Mutating a nanobody against ketosteroid isomerase

The target was ketosteroid isomerase from Streptomyces: MAAVREAFQRWEAGGSFYDILSDDAVWTITGTSPIAGTYTGRQQFLDEVIDPLSDRLSVFVKPTVRGLWVDGDTVFAEWDGHGVAKDGHPYDMTYSWILHMKDGRVTRAVAFLDDNVVTDLWERVPAGR

The starting nanobody, numbered sequentially along its chain, was: QVQLVETGGGSVQAGDSLTLSCAASERIFNIVLIGWYRQVPGKEREPVAALWAKRGVPNYADSVEGRFTISRDNAKNTMYLRMSSLKPEDTAVYYCAAIVRDSSGRYSRYWGQGTQVTVSS

Co-folded model of the target and the binder:
């Protein structure tokens, strides 16, 4: 709990949430969006999810936490992300994460998100623009 | 295809109680988390309460702590939100949700269609 809350607080202050991931963390994004899938390792997740998303944004995502609830080493995070796409339109997303913790780090995560928001962003703002 | 159906919504006065029910169209196996959410028009959905299936640990939003109780009847495949000491601020459409994990480890979330709760002062 404390580690996850601190990571969100660092993110709100301009830092990175994803430093809390273990090197071998497995991240699954559910649904049918262009970023849906399973990513093995922090670096693959950054390269294949976070970097492509950030490349489409002029203002990167700022989180607003709606709920952080724990059962043992599992954390459920309900949060909103707000940013601005490079075409000037807002990027507004509601996320739900299930985070499995070990030794203060996330080793496995599952993300639920709005597939339409991601798909719309990908269509409006192609890679390398 | 699992469907969740909320019932028990309606109009009440401040200070009253209501119990919402959420029934699944078929038995749901391997539930991880059961939740209630609410949404006021023009605002984003917010979490209200959640129940971890494994140990039955309830969690509540600060705004409802001490007034609302989430519970589950496994035999009836139904979950509940008992809402007491209702306030006008509790007026919203209430949605139930269930997160499941299948035998391959894949997570899915199912939503109900919502039920209106209106609390008059």
């Amino acid at each position: 709990m404390a580690a996850v809350r601190e990571a969100f607080q660092r993110w709100e202050a301009g830092g990175s949430f994803y430093d809390i991931l273990s090197d071998d963390a497995v991240w699954t994004i559910t649904g049918t969006s262009p970023i849906a899938g399973t990513y093995t390792g922090r670096q693959q997740f950054l390269d294949e999810v976070i970097d492509p998303l950030s490349d489409r944004l002029s203002v990167f995502v700022k989180p607003t936490v709606r709920g952080l609830w724990v059962d043992g080493d599992t954390v459920f995070a309900e949060w909103d992300g707000h940013g601005v796409a490079k075409d000037g339109h807002p990027y507004d997303m509601t996320y739900s994460w299930i985070l499995h913790m070990k030794d203060g780090r996330v080793t496995r995560a599952v993300a639920f998100l709005d597939d339409n928001v991601v798909t719309d962003l990908w269509e409006r703002v192609p890679a390398g623009r | 295809q699992v469907q969740l159906v909320e019932t028990g919504g309606g109009s009440v006065q401040a200070g009253d109680s209501l119990t919402l029910s959420c029934a699944a169209s078929e038995r749901i196996f391997n539930i991880v988390l059961i939740g209630w959410y609410r949404q006021v028009p023009g605002k984003e959905r917010e979490p209200v309460a959640a129940l971890w299936a494994k140990r039955g640990v309830p969690n509540y939003a600060d705004s409802v702590e001490g007034r609302f109780t989430i519970s589950r009847d496994n035999a009836k495949n139904t979950m509940y939100l008992r809402m007491s000491s209702l306030k006008p601020e509790d007026t919203a459409v209430y949605y139930c949700a269930a997160i499941v994990r299948d035998s391959s480890g894949r997570y899915s979330r199912y939503w109900g269609q919502g039920t209106q709760v209106t609390v008059s002062s």

All structures and binding outcomes here were computed, and none was measured.

The first design combined R55L, Y107L and R109F. In the binder's CDR2, Arg55 had formed a salt bridge with target Asp71. In CDR3, Tyr107 had rested on target Ile98 and Val110 and hydrogen-bonded to His100, while Arg109 had hydrogen-bonded to target Ser96 and lain against Phe112. Upon these mutations, the complex was predicted to form far less readily. No reliable binding mode emerged. Removing polar interactions from both loops may have been too costly, though no single mutation could be blamed.

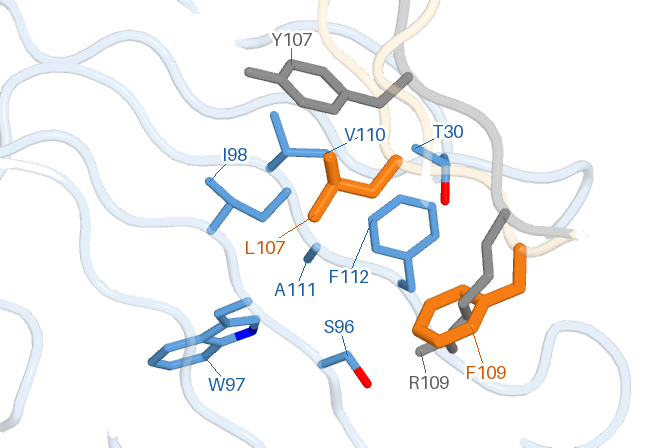
Y107L and R109F overlaid on the earlier pose, with old side chains gray, new ones orange and target residues, including Ser96, Ile98, Val110 and Phe112, blue. Throughout, dashed lines are the polar contacts of just the one model drawn; the text goes by what most predictions agree on, which may be fewer bonds.

R109M, again made in the starting nanobody, replaced only the arginine that met target Ser96 and Phe112. This change sharply decreased the predicted affinity, and the binder could not be placed with confidence. Methionine is long and flexible but uncharged, so arginine's polar, positive tip was probably what mattered.

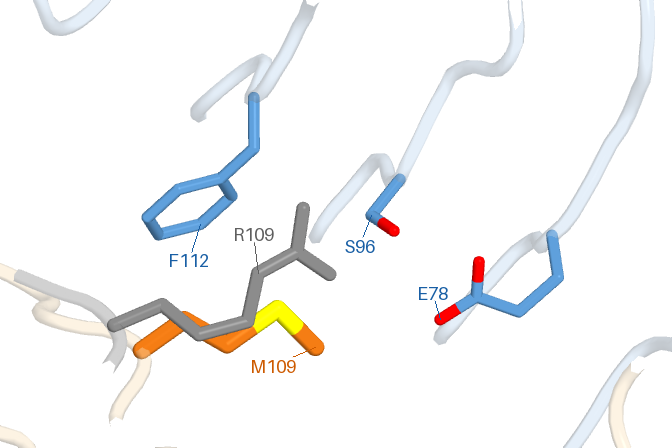
R109M beside target Glu78, Ser96 and Phe112.

R55S shortened the CDR2 side chain that had paired with target Asp71. Per the model, it probably enhanced recognition, and this design became the running best. Ser55 hydrogen-bonded to the same aspartate, and the binder's framework Glu44 came to rest against target Asp80. A short hydroxyl side chain may have met Asp71 with less crowding or loss of freedom than arginine.

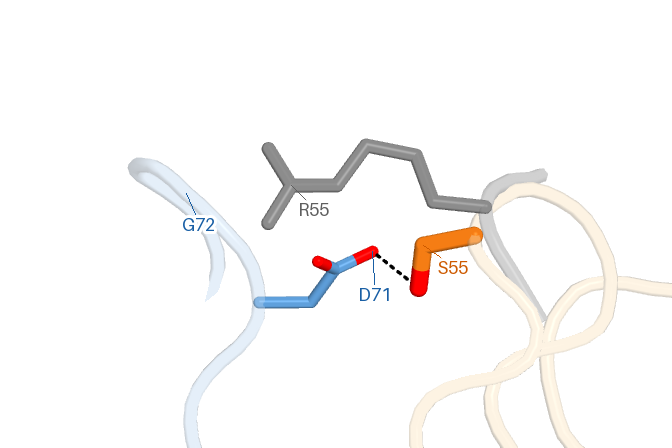
R55S beside target Asp71 and Gly72.

The next design added L33I, S108N and R109L. Leu33 in CDR1 had leaned on target Phe76, Ser108 in CDR3 had grazed target Phe112, and Arg109 had engaged target Ser96 and Phe112. With these mutations, the modelled complex formed far less readily than with the running best. It had no dependable geometry. The result echoed the earlier hydrophobic replacement of Arg109, although the other mutations could have contributed.

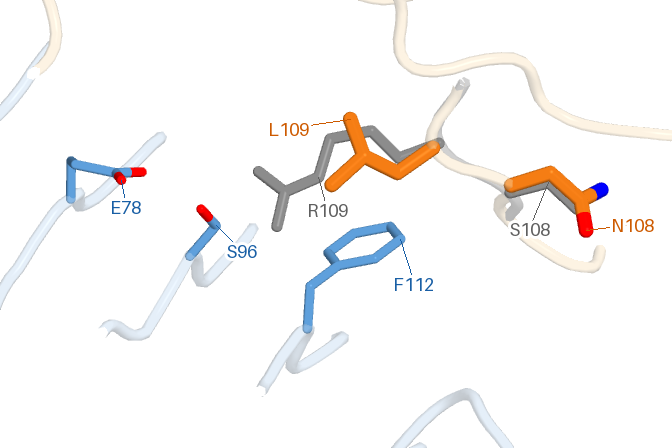
R109L and S108N near target Glu78, Ser96 and Phe112.

V57R, Y107W, S108Y and R109K came together. Val57 in CDR2 had only brushed target Asp71. Tyr107 had covered target Ile98, Val110 and Phe112 while hydrogen-bonding to His100, Ser108 had skimmed target Phe112, and Arg109 had held target Ser96 and Phe112. Within the binder, these changes increased the predicted affinity, and all four were carried forward.

Lys109 kept the arginine's contacts and added a salt bridge to target Glu78. Trp107 covered the same hydrophobic patch without the hydrogen bond, Arg57 lay against target Asp71, and Tyr108 stayed peripheral. Binder Glu44 lost its packing against target Asp80. The new salt bridge and the broader ring were plausible sources of the gain, but neither was tested alone.

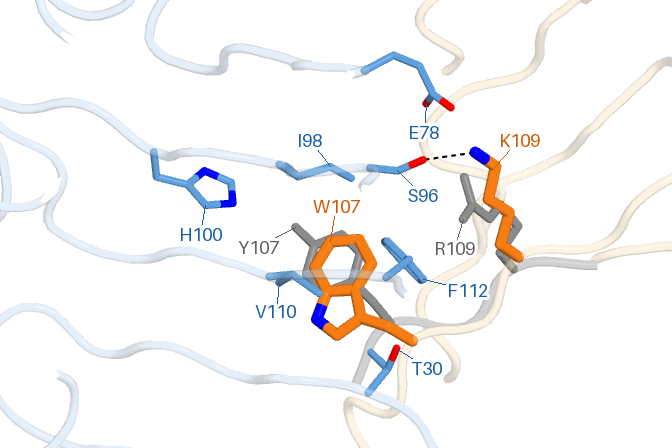
Y107W and R109K with target residues including Glu78, Ser96, Ile98, His100, Val110 and Phe112.

S55K put lysine in place of the serine hydrogen-bonded to target Asp71. Per the model, it probably impaired recognition severely. Despite its complementary charge, Lys55 hardly reached the aspartate, and binder Arg57 lost its packing there too, although Glu44 regained target Asp80. As with the original arginine, a long side chain seemed to suit this spot less well than serine.

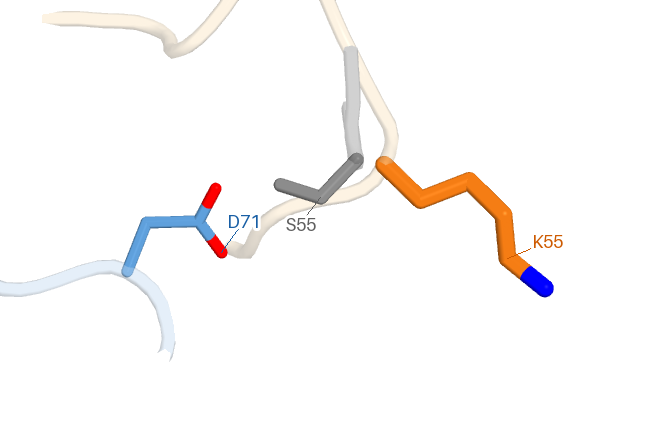
S55K beside target Asp71.

W52F, S55F, R57L and N59G reworked CDR2. Trp52 had spread across target Val70, Asp71, Thr74 and Phe76, Ser55 and Arg57 had both met target Asp71, and Asn59 had rested on target Trp69. Upon these mutations, the complex was predicted to form much less readily, with no convincing placement of the binder. Shrinking the ring while stripping the aspartate of polar partners was a likely cause, but the effects could not be separated.

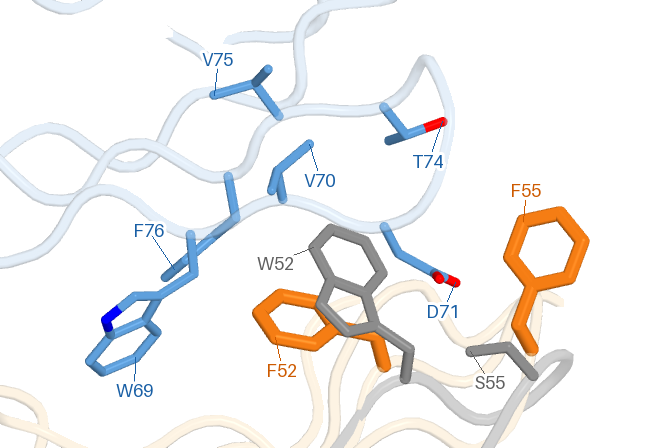
W52F and S55F overlaid on the earlier pose, near target Trp69, Val70, Asp71, Thr74 and Phe76.

L33I was then made alone, moving the branch point of the side chain on target Phe76. This change increased the binder's computed affinity and joined the running best. Ile33 kept that contact and also reached target Ile98, while binder Ala50 gained contact with Phe76, suggesting a snugger hydrophobic fit. Its two companions in the earlier design had probably masked a useful mutation.

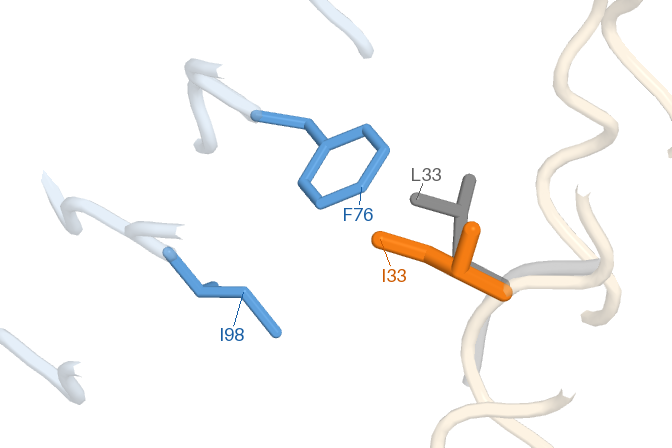
L33I beside target Phe76 and Ile98.

W52N exchanged the ring lying over target Val70, Asp71, Thr74 and Phe76 for a small amide. In the model, recognition was greatly impaired, and the binder found no well-defined position. Asparagine presumably could not replace the broad surface that tryptophan laid across these strands.

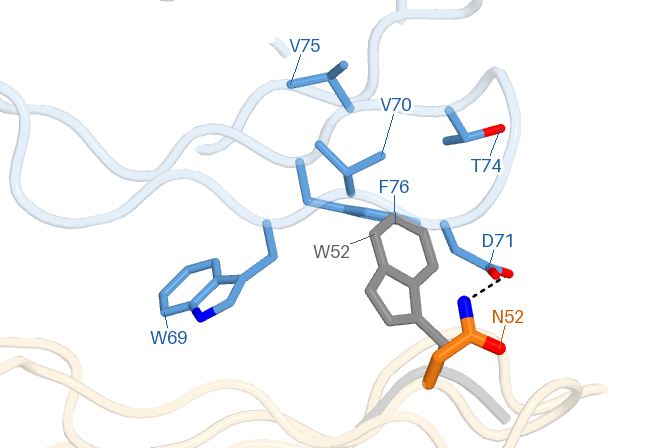
W52N with target residues including Val70, Asp71, Thr74 and Phe76.

I28L, P58R and R101E altered one residue in each CDR, none of them in steady contact with the target. Upon these mutations, the modelled complex formed more readily, and this design became the running best. The new side chains made no steady contacts either. Elsewhere, binder Glu44 settled against target Arg66, and Ile33 lost touch with target Ile98. These shifts did not clearly explain the gain.

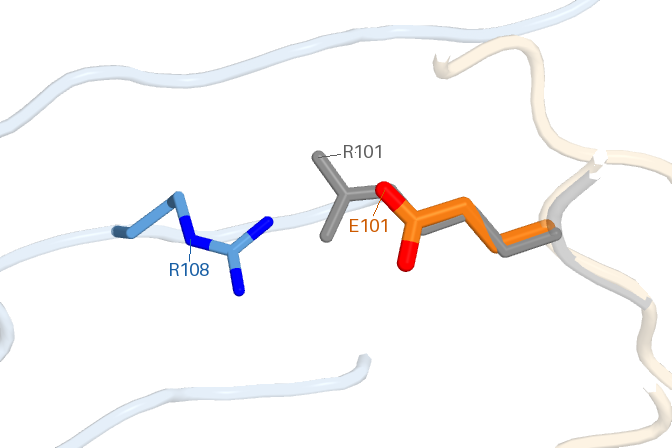
R101E with target Arg108.

W52I placed a branched aliphatic side chain where tryptophan spanned target Val70, Asp71, Thr74 and Phe76. Within the binder, this change greatly decreased the expected affinity. Ile52 retained Asp71 and Phe76 but lost Val70 and Thr74, and binder Ile99 also came away from Phe76. Hydrophobicity alone was apparently insufficient without the indole's size and flat shape.

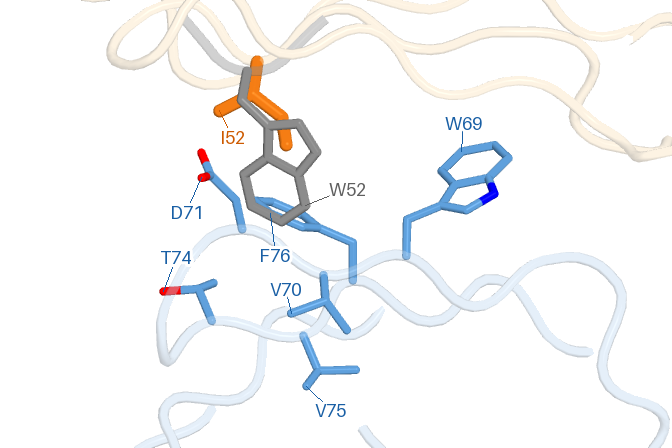
W52I near target Val70, Asp71, Thr74 and Phe76.

A50P changed the small CDR2 residue tucked against target Trp69 and Phe76. Per the model, it probably impaired recognition severely, leaving no trustworthy pose. Proline restricts the backbone and lacks an amide hydrogen, so it may have distorted the segment carrying binder Trp52.

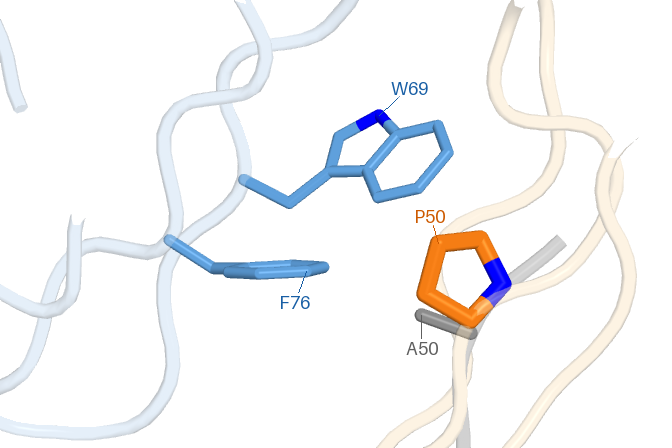
A50P overlaid on the earlier pose, beside target Trp69 and Phe76.

Another design combined W52L, N59D, E101D and Y108F. Trp52 had covered its patch around target Val70 and Phe76, Asn59 had touched target Trp69, Glu101 had lacked a steady partner, and Tyr108 had grazed target Phe112. With these mutations, the complex was predicted to form far less readily, and its arrangement was uncertain. Given the single mutations at position 52, losing the tryptophan was the leading suspect, though it was not isolated here.

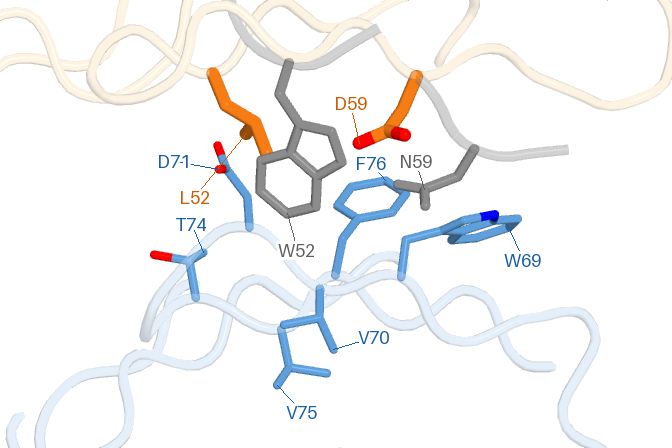
W52L and N59D near target Trp69, Val70, Asp71, Thr74 and Phe76.

S55R, R57N and N59Y replaced two partners of target Asp71 and the asparagine on target Trp69. These changes sharply lowered the binder's predicted affinity, and no clear binding mode remained. Restoring Arg55 reversed an earlier gain, and tyrosine might have crowded Trp69, but there were no reliable contacts to settle the cause.

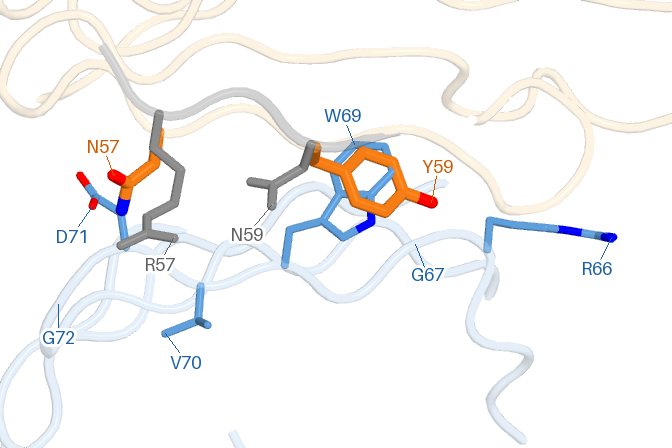
N59Y and R57N overlaid on the earlier pose, with target residues including Arg66, Trp69 and Asp71.

E101K, W107F and K109H all lay in CDR3. Glu101 had made no lasting contact, Trp107 had covered target Ile98, Val110 and Phe112, and Lys109 had engaged target Glu78, Ser96 and Phe112. Per the model, the combination probably impaired recognition. Phe107 reached the same residues as tryptophan, whereas His109 kept only Phe112, losing both the salt bridge and the hydrogen bond. The shorter, mostly neutral histidine was thus the likeliest cause, although the other mutations may have mattered.

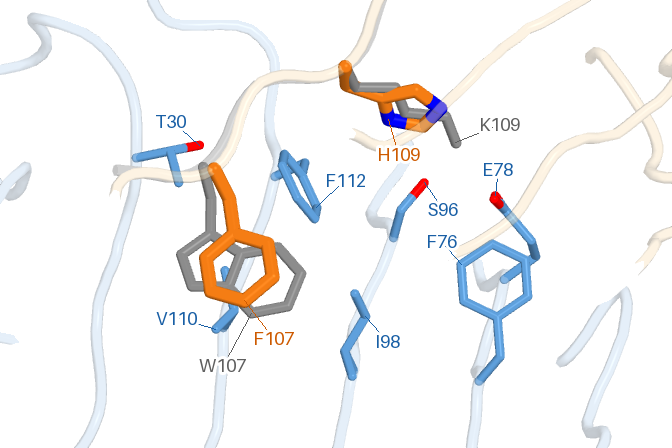
W107F and K109H near target Glu78, Ser96, Ile98, Val110 and Phe112.

I34M changed a CDR1 residue with no persistent target contact. Upon this mutation, the modelled complex formed about as readily, and the running best kept Ile34. Methionine made no steady contact either, consistent with a position that usually points into the nanobody's core.

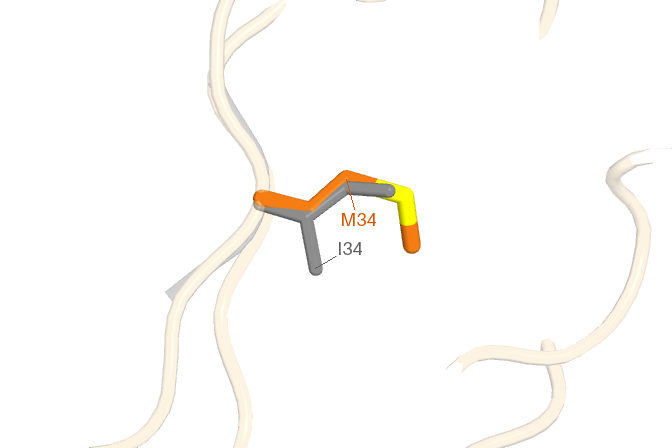
I34M, with no target residue close enough to be drawn.

The best design overall carried I28L, L33I, R55S, V57R, P58R, R101E, Y107W, S108Y and R109K. It was predicted to bind far better than the starting nanobody, through a confidently modelled interface.

Its sequence was: QVQLVETGGGSVQAGDSLTLSCAASERLFNIVIIGWYRQVPGKEREPVAALWAKSGRRNYADSVEGRFTISRDNAKNTMYLRMSSLKPEDTAVYYCAAIVEDSSGRWYKYWGQGTQVTVSS

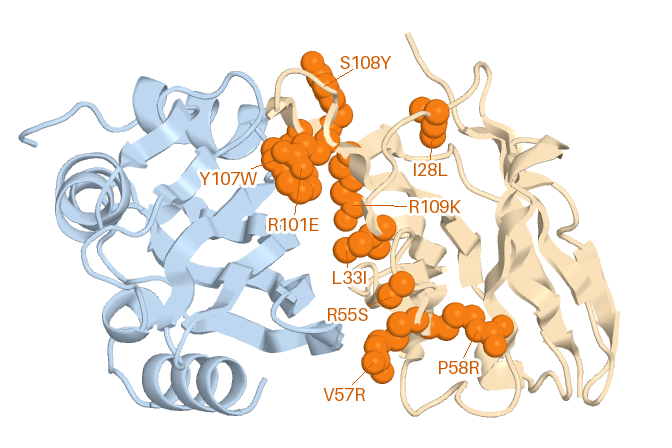
The whole final complex, with the target pale blue, the binder pale orange and side chains that differ from the start as orange spheres.

Taken together, the predictions favored a binder that covered the hydrophobic face of the target's strands and supplied polar partners for the nearby acids. Binder Trp52 spanned target Val70, Asp71, Thr74 and Phe76, with the binder's Ile33, small Ala50 and Ile99 also gathered around Phe76. An aromatic residue at binder position 107 covered target Ile98, Val110 and Phe112. Binder Pro47 and Asn59 lay on target Trp69, Tyr37 hydrogen-bonded to target Glu78, and Glu44 met target Arg66 and Asp80, though none of these four was varied alone.

For the polar contacts, the predictions favored a short hydrogen-bonding serine at binder position 55, facing target Asp71, and a long, positive side chain at 109, where lysine reached both Glu78 and Ser96 of the target. They argued against shrinking Trp52, putting proline at 50, placing a long basic residue at 55 or removing the charge at 109.